A tyrosine near the C-terminus of Mannosyltransferase B from Ferroplasma acidarmanus offers a binder both an aromatic ring and backbone atoms for hydrogen bonding. It lies beside another tyrosine, at the end of a helix lined with hydrophobic residues and lysines. The structures here are models, so every effect on binding is a prediction rather than a measurement.

Target: MSSKEQLRKELGLPLDKKLILSVSSDQPRKNIPMVKSVMDNLDSSFKLVRVGIPVGDSITFNDVDTVKINKIYNASDMLFLPTLEEGFGYPVVEAFKTGLPVLTSNIDVIKEVSNGAALLVNPEELKENVEGIYGIMDNHEYYVKKGYERAKYYASSTIKEKLISYYNGIL

Starting design: QDFSEEEYEKARKQAEKAIKMFKKIVERKKRAKKKGKSVKLKEEDLDRIMEILEEAFDEYPGMLSLIEDMFLELLEEFPKRQ

Folding the sequences together gives this model.
Amino acid sequence: MSSKEQLRKELGLPLDKKLILSVSSDQPRKNIPMVKSVMDNLDSSFKLVRVGIPVGDSITFNDVDTVKINKIYNASDMLFLPTLEEGFGYPVVEAFKTGLPVLTSNIDVIKEVSNGAALLVNPEELKENVEGIYGIMDNHEYYVKKGYERAKYYASSTIKEKLISYYNGIL
Amino acid sequence: QDFSEEEYEKARKQAEKAIKMFKKIVERKKRAKKKGKSVKLKEEDLDRIMEILEEAFDEYPGMLSLIEDMFLELLEEFPKRQ
């Protein structure tokens, strides 16, 4: 049994579905109605996993620590974040760090964070978002690889900065 | 993204290896300070530490975030003074 299958059993997730992960509060800028609309237009092989409030018939988690969120990311098949505004886009980077392909919004902050590693769509265009889901799944390995390379950039930069700061701060 | 408890432990050992290397570099700076000298962090030493971590990232790609967190936690436990 694969590690993903073990994680799904542990988390109470279906083994036979393509799991779309959505992580957000219910603030209007997070565009939750689009998440629901997209799910309503996908075939039955897809299932929504939510971290935050429930959406439709999603399997929903709340009160999630760092370890559990990592397990949920690794149990999923893709991240879907059709946000209208973001400060930094932490779920995108976290998805990259767990090898989780990302479909998200074509907005300036996300363009900068993802640097071409995510599939970007107009968050207000239903057809474009639905097609994006299938586009991620059809090109899954490509987006896993792209996201991983971007994640290494962030992790390495963070660690280098911490090492230099620590070293300069001793004495 | 298939990893076991054994793989988690191996990834943790890589983070610990990187920290041990950094600890030696810190000890070298402390010894130099006792002699009234200032020692800059060499690019080569930083590169070696990063190489160990990036090898772990490549070996265990689904655990990249956890490896980053493991290393940063180990570093924060490392006393900054004396």

The 82-residue minibinder sets its first helix against that tyrosine, target Y167, and its second and third helices along the stretch from target Y148 to Y166. All edits are to the binder, and each variant is compared with the working design, initially the starting sequence.

The variant containing L75G is predicted to bind much more loosely. The third-helix leucine rests against target K162, L163 and Y166, whereas the glycine variant cannot be placed reliably. Removing the side chain probably leaves a cavity and may loosen the helix.

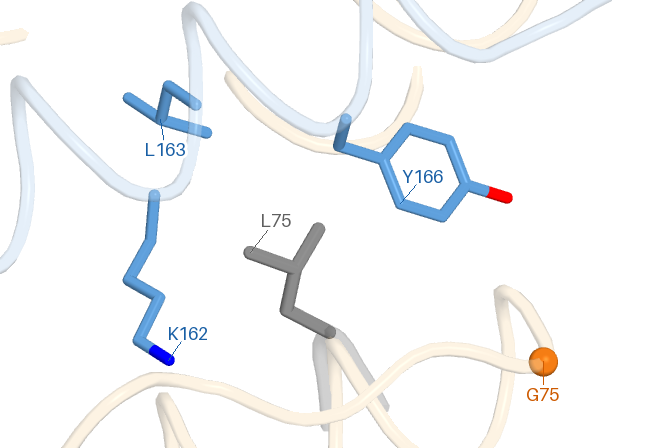
L75G overlaid on the earlier pose near target K162, L163 and Y166, with the old side chain gray, the new orange and the target blue. Here and below, any dashes link polar atoms that lie close in one sampled model; only those that persist from model to model count as bonds in the text.

Carrying L53H+F71K, the binder is greatly impaired in predicted binding. Binder L53, in the second helix, and F71, in the third, both cover target I159, and F71 also reaches L163. No dependable pose emerges. Polar side chains likely suit this hydrophobic patch poorly, though the edits cannot be separated.

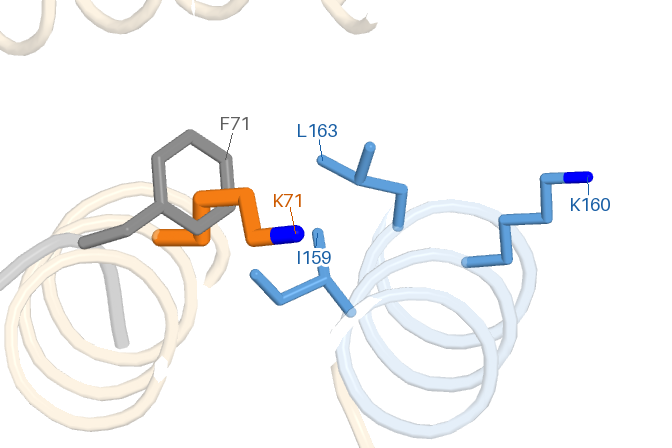
F71K overlaid on the earlier pose near target I159, K160 and L163.

Following L72F, the binder is expected to bind about as strongly as before. The ring extends this third-helix contact from target K162 to T158 and I159, but binder F57 and D58 lose their hydrogen bonds to target Y148. Gain and loss may cancel, and leucine stays.

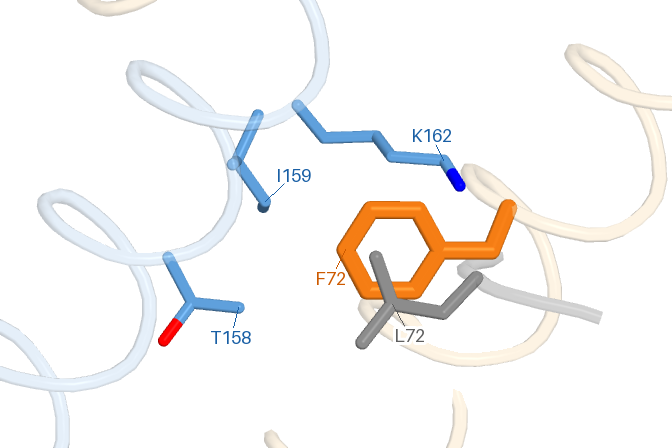
L72F with target T158, I159 and K162.

Next comes Q1S, modeled as about as tight a binder as the working design. The N-terminal residue grazes target S3 before and L7 after, and binder S65 leaves target K97. The position seems peripheral, and the edit is not kept.

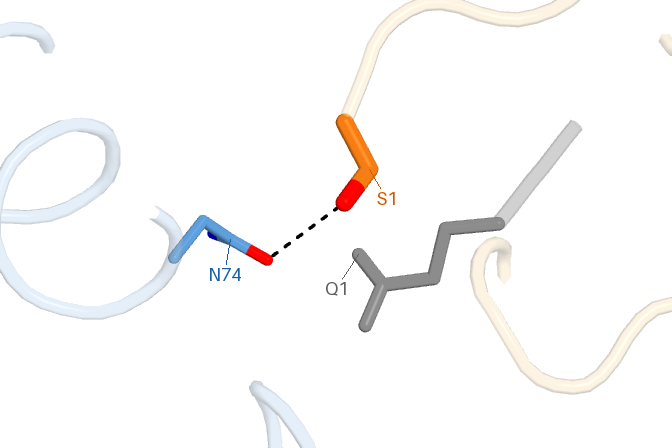
Q1S near target N74, with the old binder overlaid on the new pose.

The sequence containing G62A is predicted to bind more tightly. In the loop before the third helix, the glycine's backbone hydrogen bond to target N74 gives way to no lasting contact, and binder S65 again leaves target K97. These losses do not explain the gain, though alanine may stiffen the loop. G62A enters the working design.

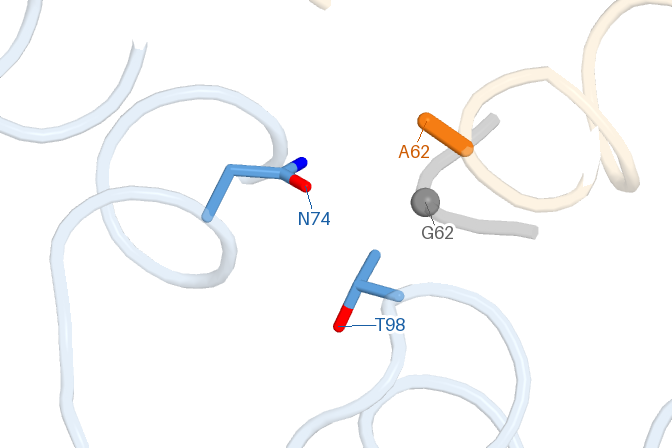
G62A with target N74 and T98.

With E54R, predicted binding is greatly impaired. The second-helix glutamate hydrogen bonds to target S156, which arginine only brushes, while binder L64 gains contact with target A155. The lost bond is a plausible cause, perhaps compounded by positive charge near the target's lysines.

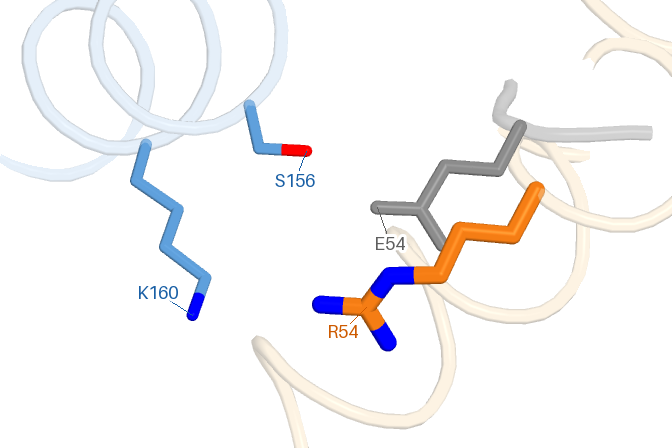
E54R with target S156 and K160.

Following F22Y+L75N, the binder is expected to bind far more weakly. In the first helix, the tyrosine keeps phenylalanine's contacts with target L163 and Y166 and hydrogen bonds to the backbone of L163 and Y167. The asparagine retains only a glancing contact with target Y166. The pose shifts, bringing the binder's N-terminal region onto the target while binder L53, F57 and P61 lose contacts. The earlier glycine result makes L75N suspect, but F22Y may contribute.

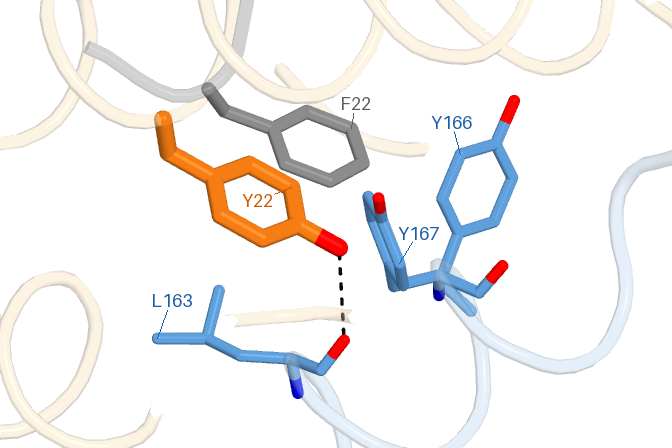
F22Y near target L163, Y166 and Y167, with the old binder overlaid on the new pose.

E54L gives a much looser predicted binder than the working design, with no reliable pose. Leucine cannot form glutamate's hydrogen bond to target S156. Since neutral and positive replacements fare alike, losing the carboxylate is a better shared explanation than charge repulsion.

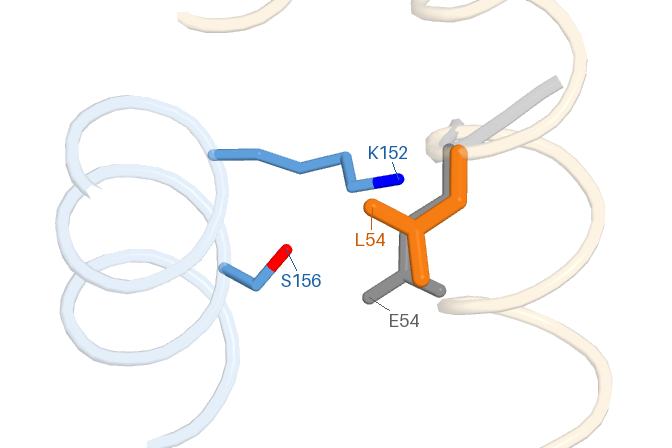
E54L overlaid on the earlier pose near target K152 and S156.

The variant containing K33Q binds with essentially unchanged tightness in the model. Either side chain lies against target L171 from the first helix, so the charge seems dispensable. Binder P79 and K80 lose backbone hydrogen bonds to target Y166, while P79 settles against that residue. Lysine stays.

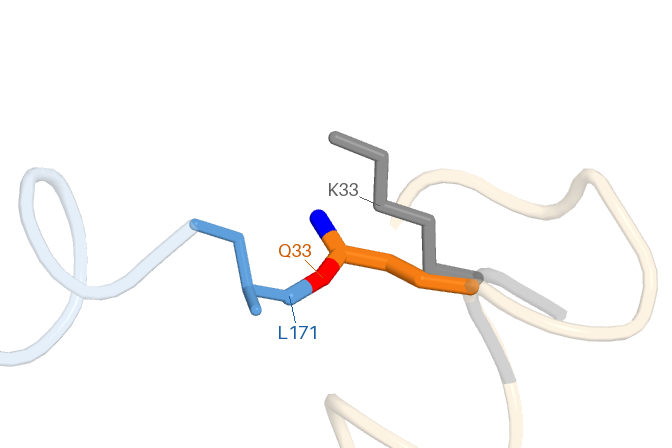
K33Q with target L171.

Carrying F71D, the binder suffers a large drop in predicted binding. Aspartate gives up the ring's contacts with target I159 and L163, and binder L75 also loses its hold. New contacts from binder D2, I67 and M70 do not compensate. This single edit supports the inference that position 71 needs hydrophobic bulk.

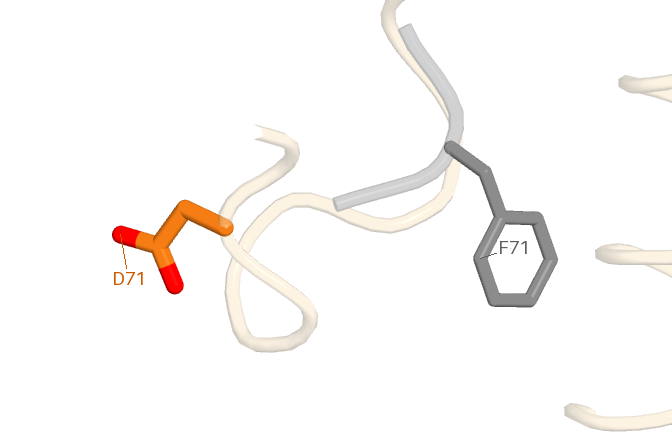
F71D, with the old binder overlaid on the new pose and no target residue close enough to draw.

After F57L+L72F, the binder is expected to bind much more weakly. Binder F57 lies across target K152 and A155 from the second helix, and L72 meets target K162, but the variant's placement is uncertain. L72F alone was neutral before G62A was adopted, which points to the loss of the ring at 57 without excluding a combined effect.

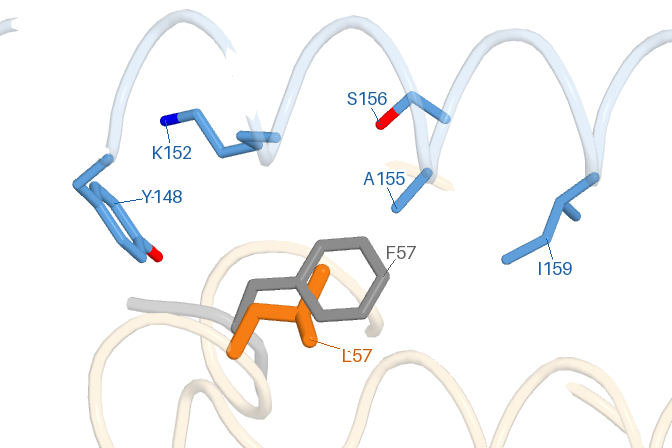
F57L overlaid on the earlier pose near target Y148, K152, A155, S156 and I159.

The pair L46W+Q82L yields a looser predicted binder. Tryptophan in the second helix meets the same target K160, L163 and I164 as leucine, and the terminal residue still only skims target L171. Binder M50 loses target K160, possibly through crowding, but neither edit is isolated.

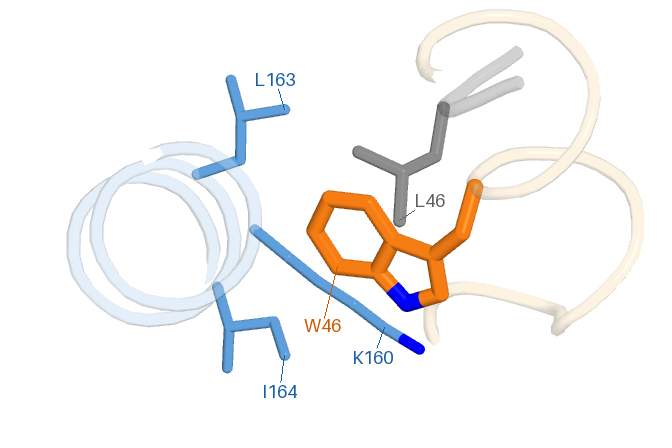
L46W with target K160, L163 and I164.

The sequence containing V26Y+L64P is predicted to bind more loosely. The first-helix tyrosine adds target L171 to valine's contact with I170. Proline, early in the third helix, keeps target K152 but gives up K97 and A151, and binder I25 loses target Y167. Either a distorted helix or the bulkier ring could be responsible.

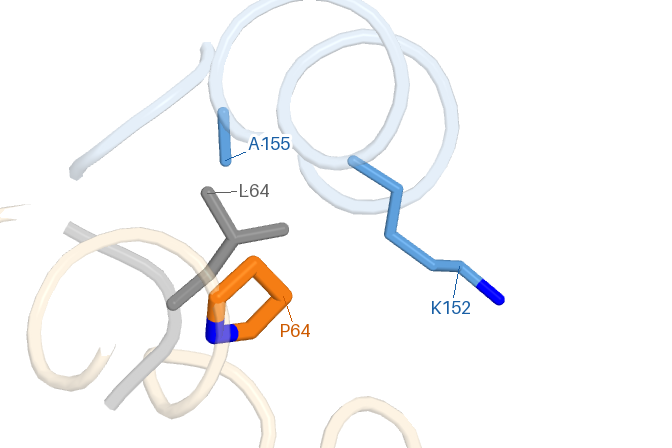
L64P near target K152 and A155, with the old binder overlaid on the new pose.

Carrying D2N+L64I, the binder is improved in predicted binding. Near the N-terminus, asparagine turns a simple contact with target S3 into a hydrogen bond. Isoleucine keeps target A151 and K152 and trades K97 for Y148, whose ring may suit its branched shape. Binder L46 loses target K160, and binder K80 its backbone bond to target Y166. Credit cannot be divided, and both edits join the working design.

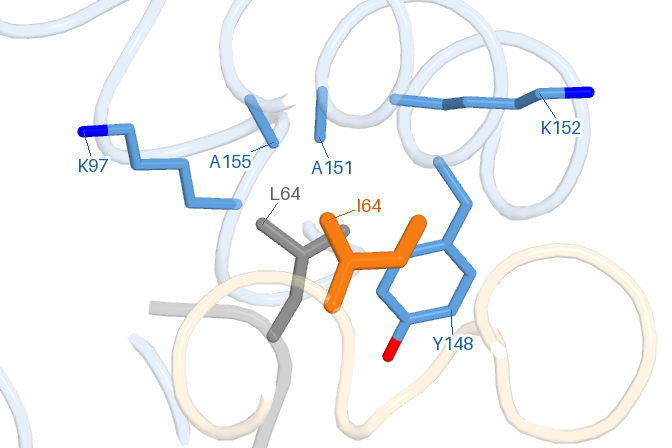
L64I with target K97, Y148, A151, K152 and A155.

Following L75A, computed binding is far weaker, and no trustworthy pose remains. Alanine favors helices, so lost packing against target K162, L163 and Y166 is a likelier explanation than flexibility. It also fits the glycine and asparagine variants.

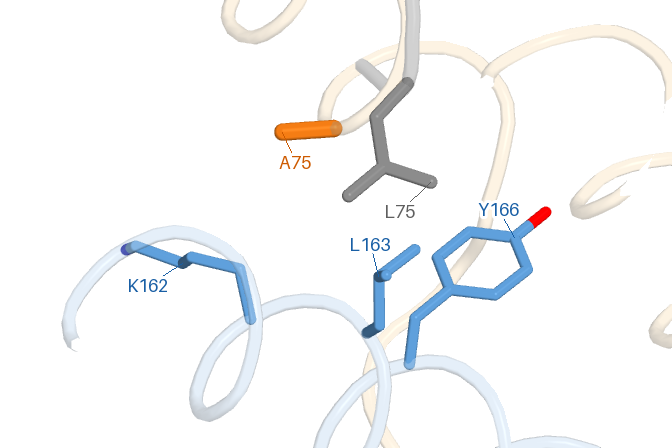
L75A overlaid on the earlier pose near target K162, L163 and Y166.

P79A produces a tighter predicted binder than the working design. At the end of the third helix, a backbone hydrogen bond to target Y166 becomes a packing contact, while binder K29 stops packing against target I170. Alanine may let the helix finish with less strain, though the contacts alone do not settle this. The edit is carried forward.

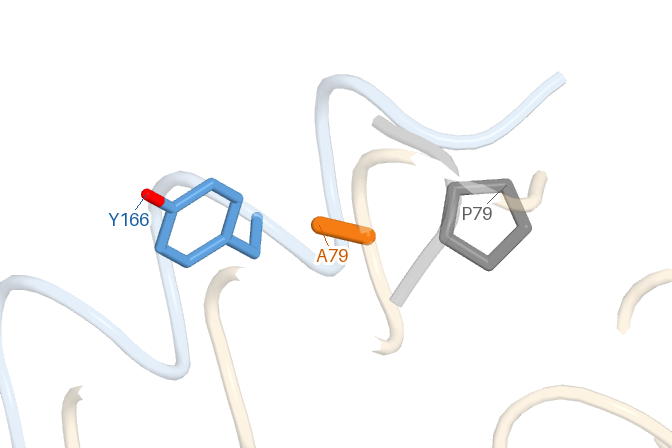
P79A with target Y166.

The variant containing K29F+S65A is expected to bind much more loosely. The first-helix lysine lies along target Y167 and hydrogen bonds to the backbone of Y167 and I170, whereas phenylalanine meets only L171. In the third helix, alanine drops serine's faint contact with target K97. The pose shifts, pulling binder V26 off target I170 and binder L75 off target Y166. The lysine had more to lose, although the edits are confounded.

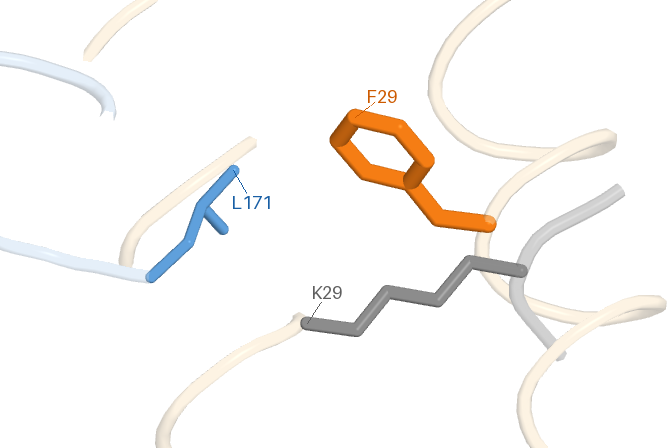
K29F near target L171, with the old binder overlaid on the new pose.

With K29W, predicted binding is severely impaired, and the binder cannot be positioned with confidence. Both aromatic replacements remove a flexible amine that can reach the backbone carbonyls around the end of the target's helix, which probably explains their shared outcome.

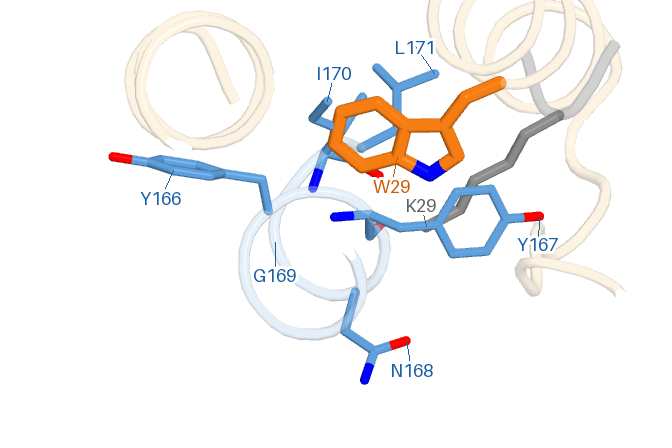
K29W overlaid on the earlier pose near target Y166, Y167, N168, G169, I170 and L171.

The best design overall carries D2N+G62A+L64I+P79A. It is predicted to bind far better than the start, with a confidently modeled interface.

Final design: QNFSEEEYEKARKQAEKAIKMFKKIVERKKRAKKKGKSVKLKEEDLDRIMEILEEAFDEYPAMISLIEDMFLELLEEFAKRQ

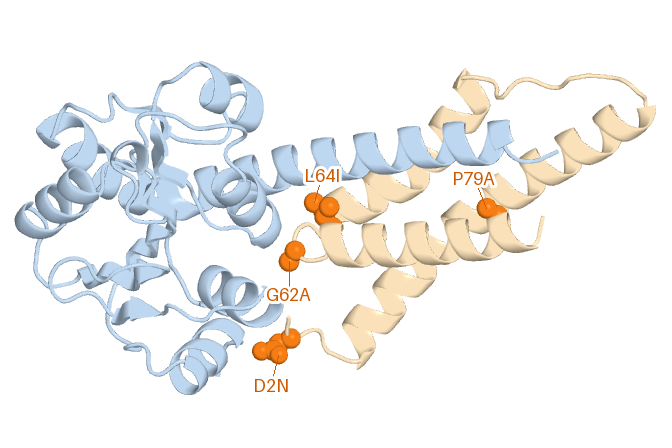
The final complex, with the target pale blue, the binder pale orange and side chains that differ from the start as orange spheres.

The predictions favor a hydrophobic core over target I159, L163 and Y166, supplied by binder F71 and L75. Binder F22, L46 and L53 surround it and F57 covers target K152 and A155, though these were edited only in pairs. Polar anchors flank the core: a glutamate at binder 54 for target S156, and a lysine at binder 29 for the backbone of target Y167 and I170. The modeled gains come from modest changes at the edges, namely alanine at binder 62 and 79, and asparagine at 2 together with isoleucine at 64. Binder positions 1, 33 and 72 tolerate the substitutions tried. The models argue against shrinking L75, putting charge at 71, replacing the carboxylate at 54 or exchanging the lysine at 29 for an aromatic ring.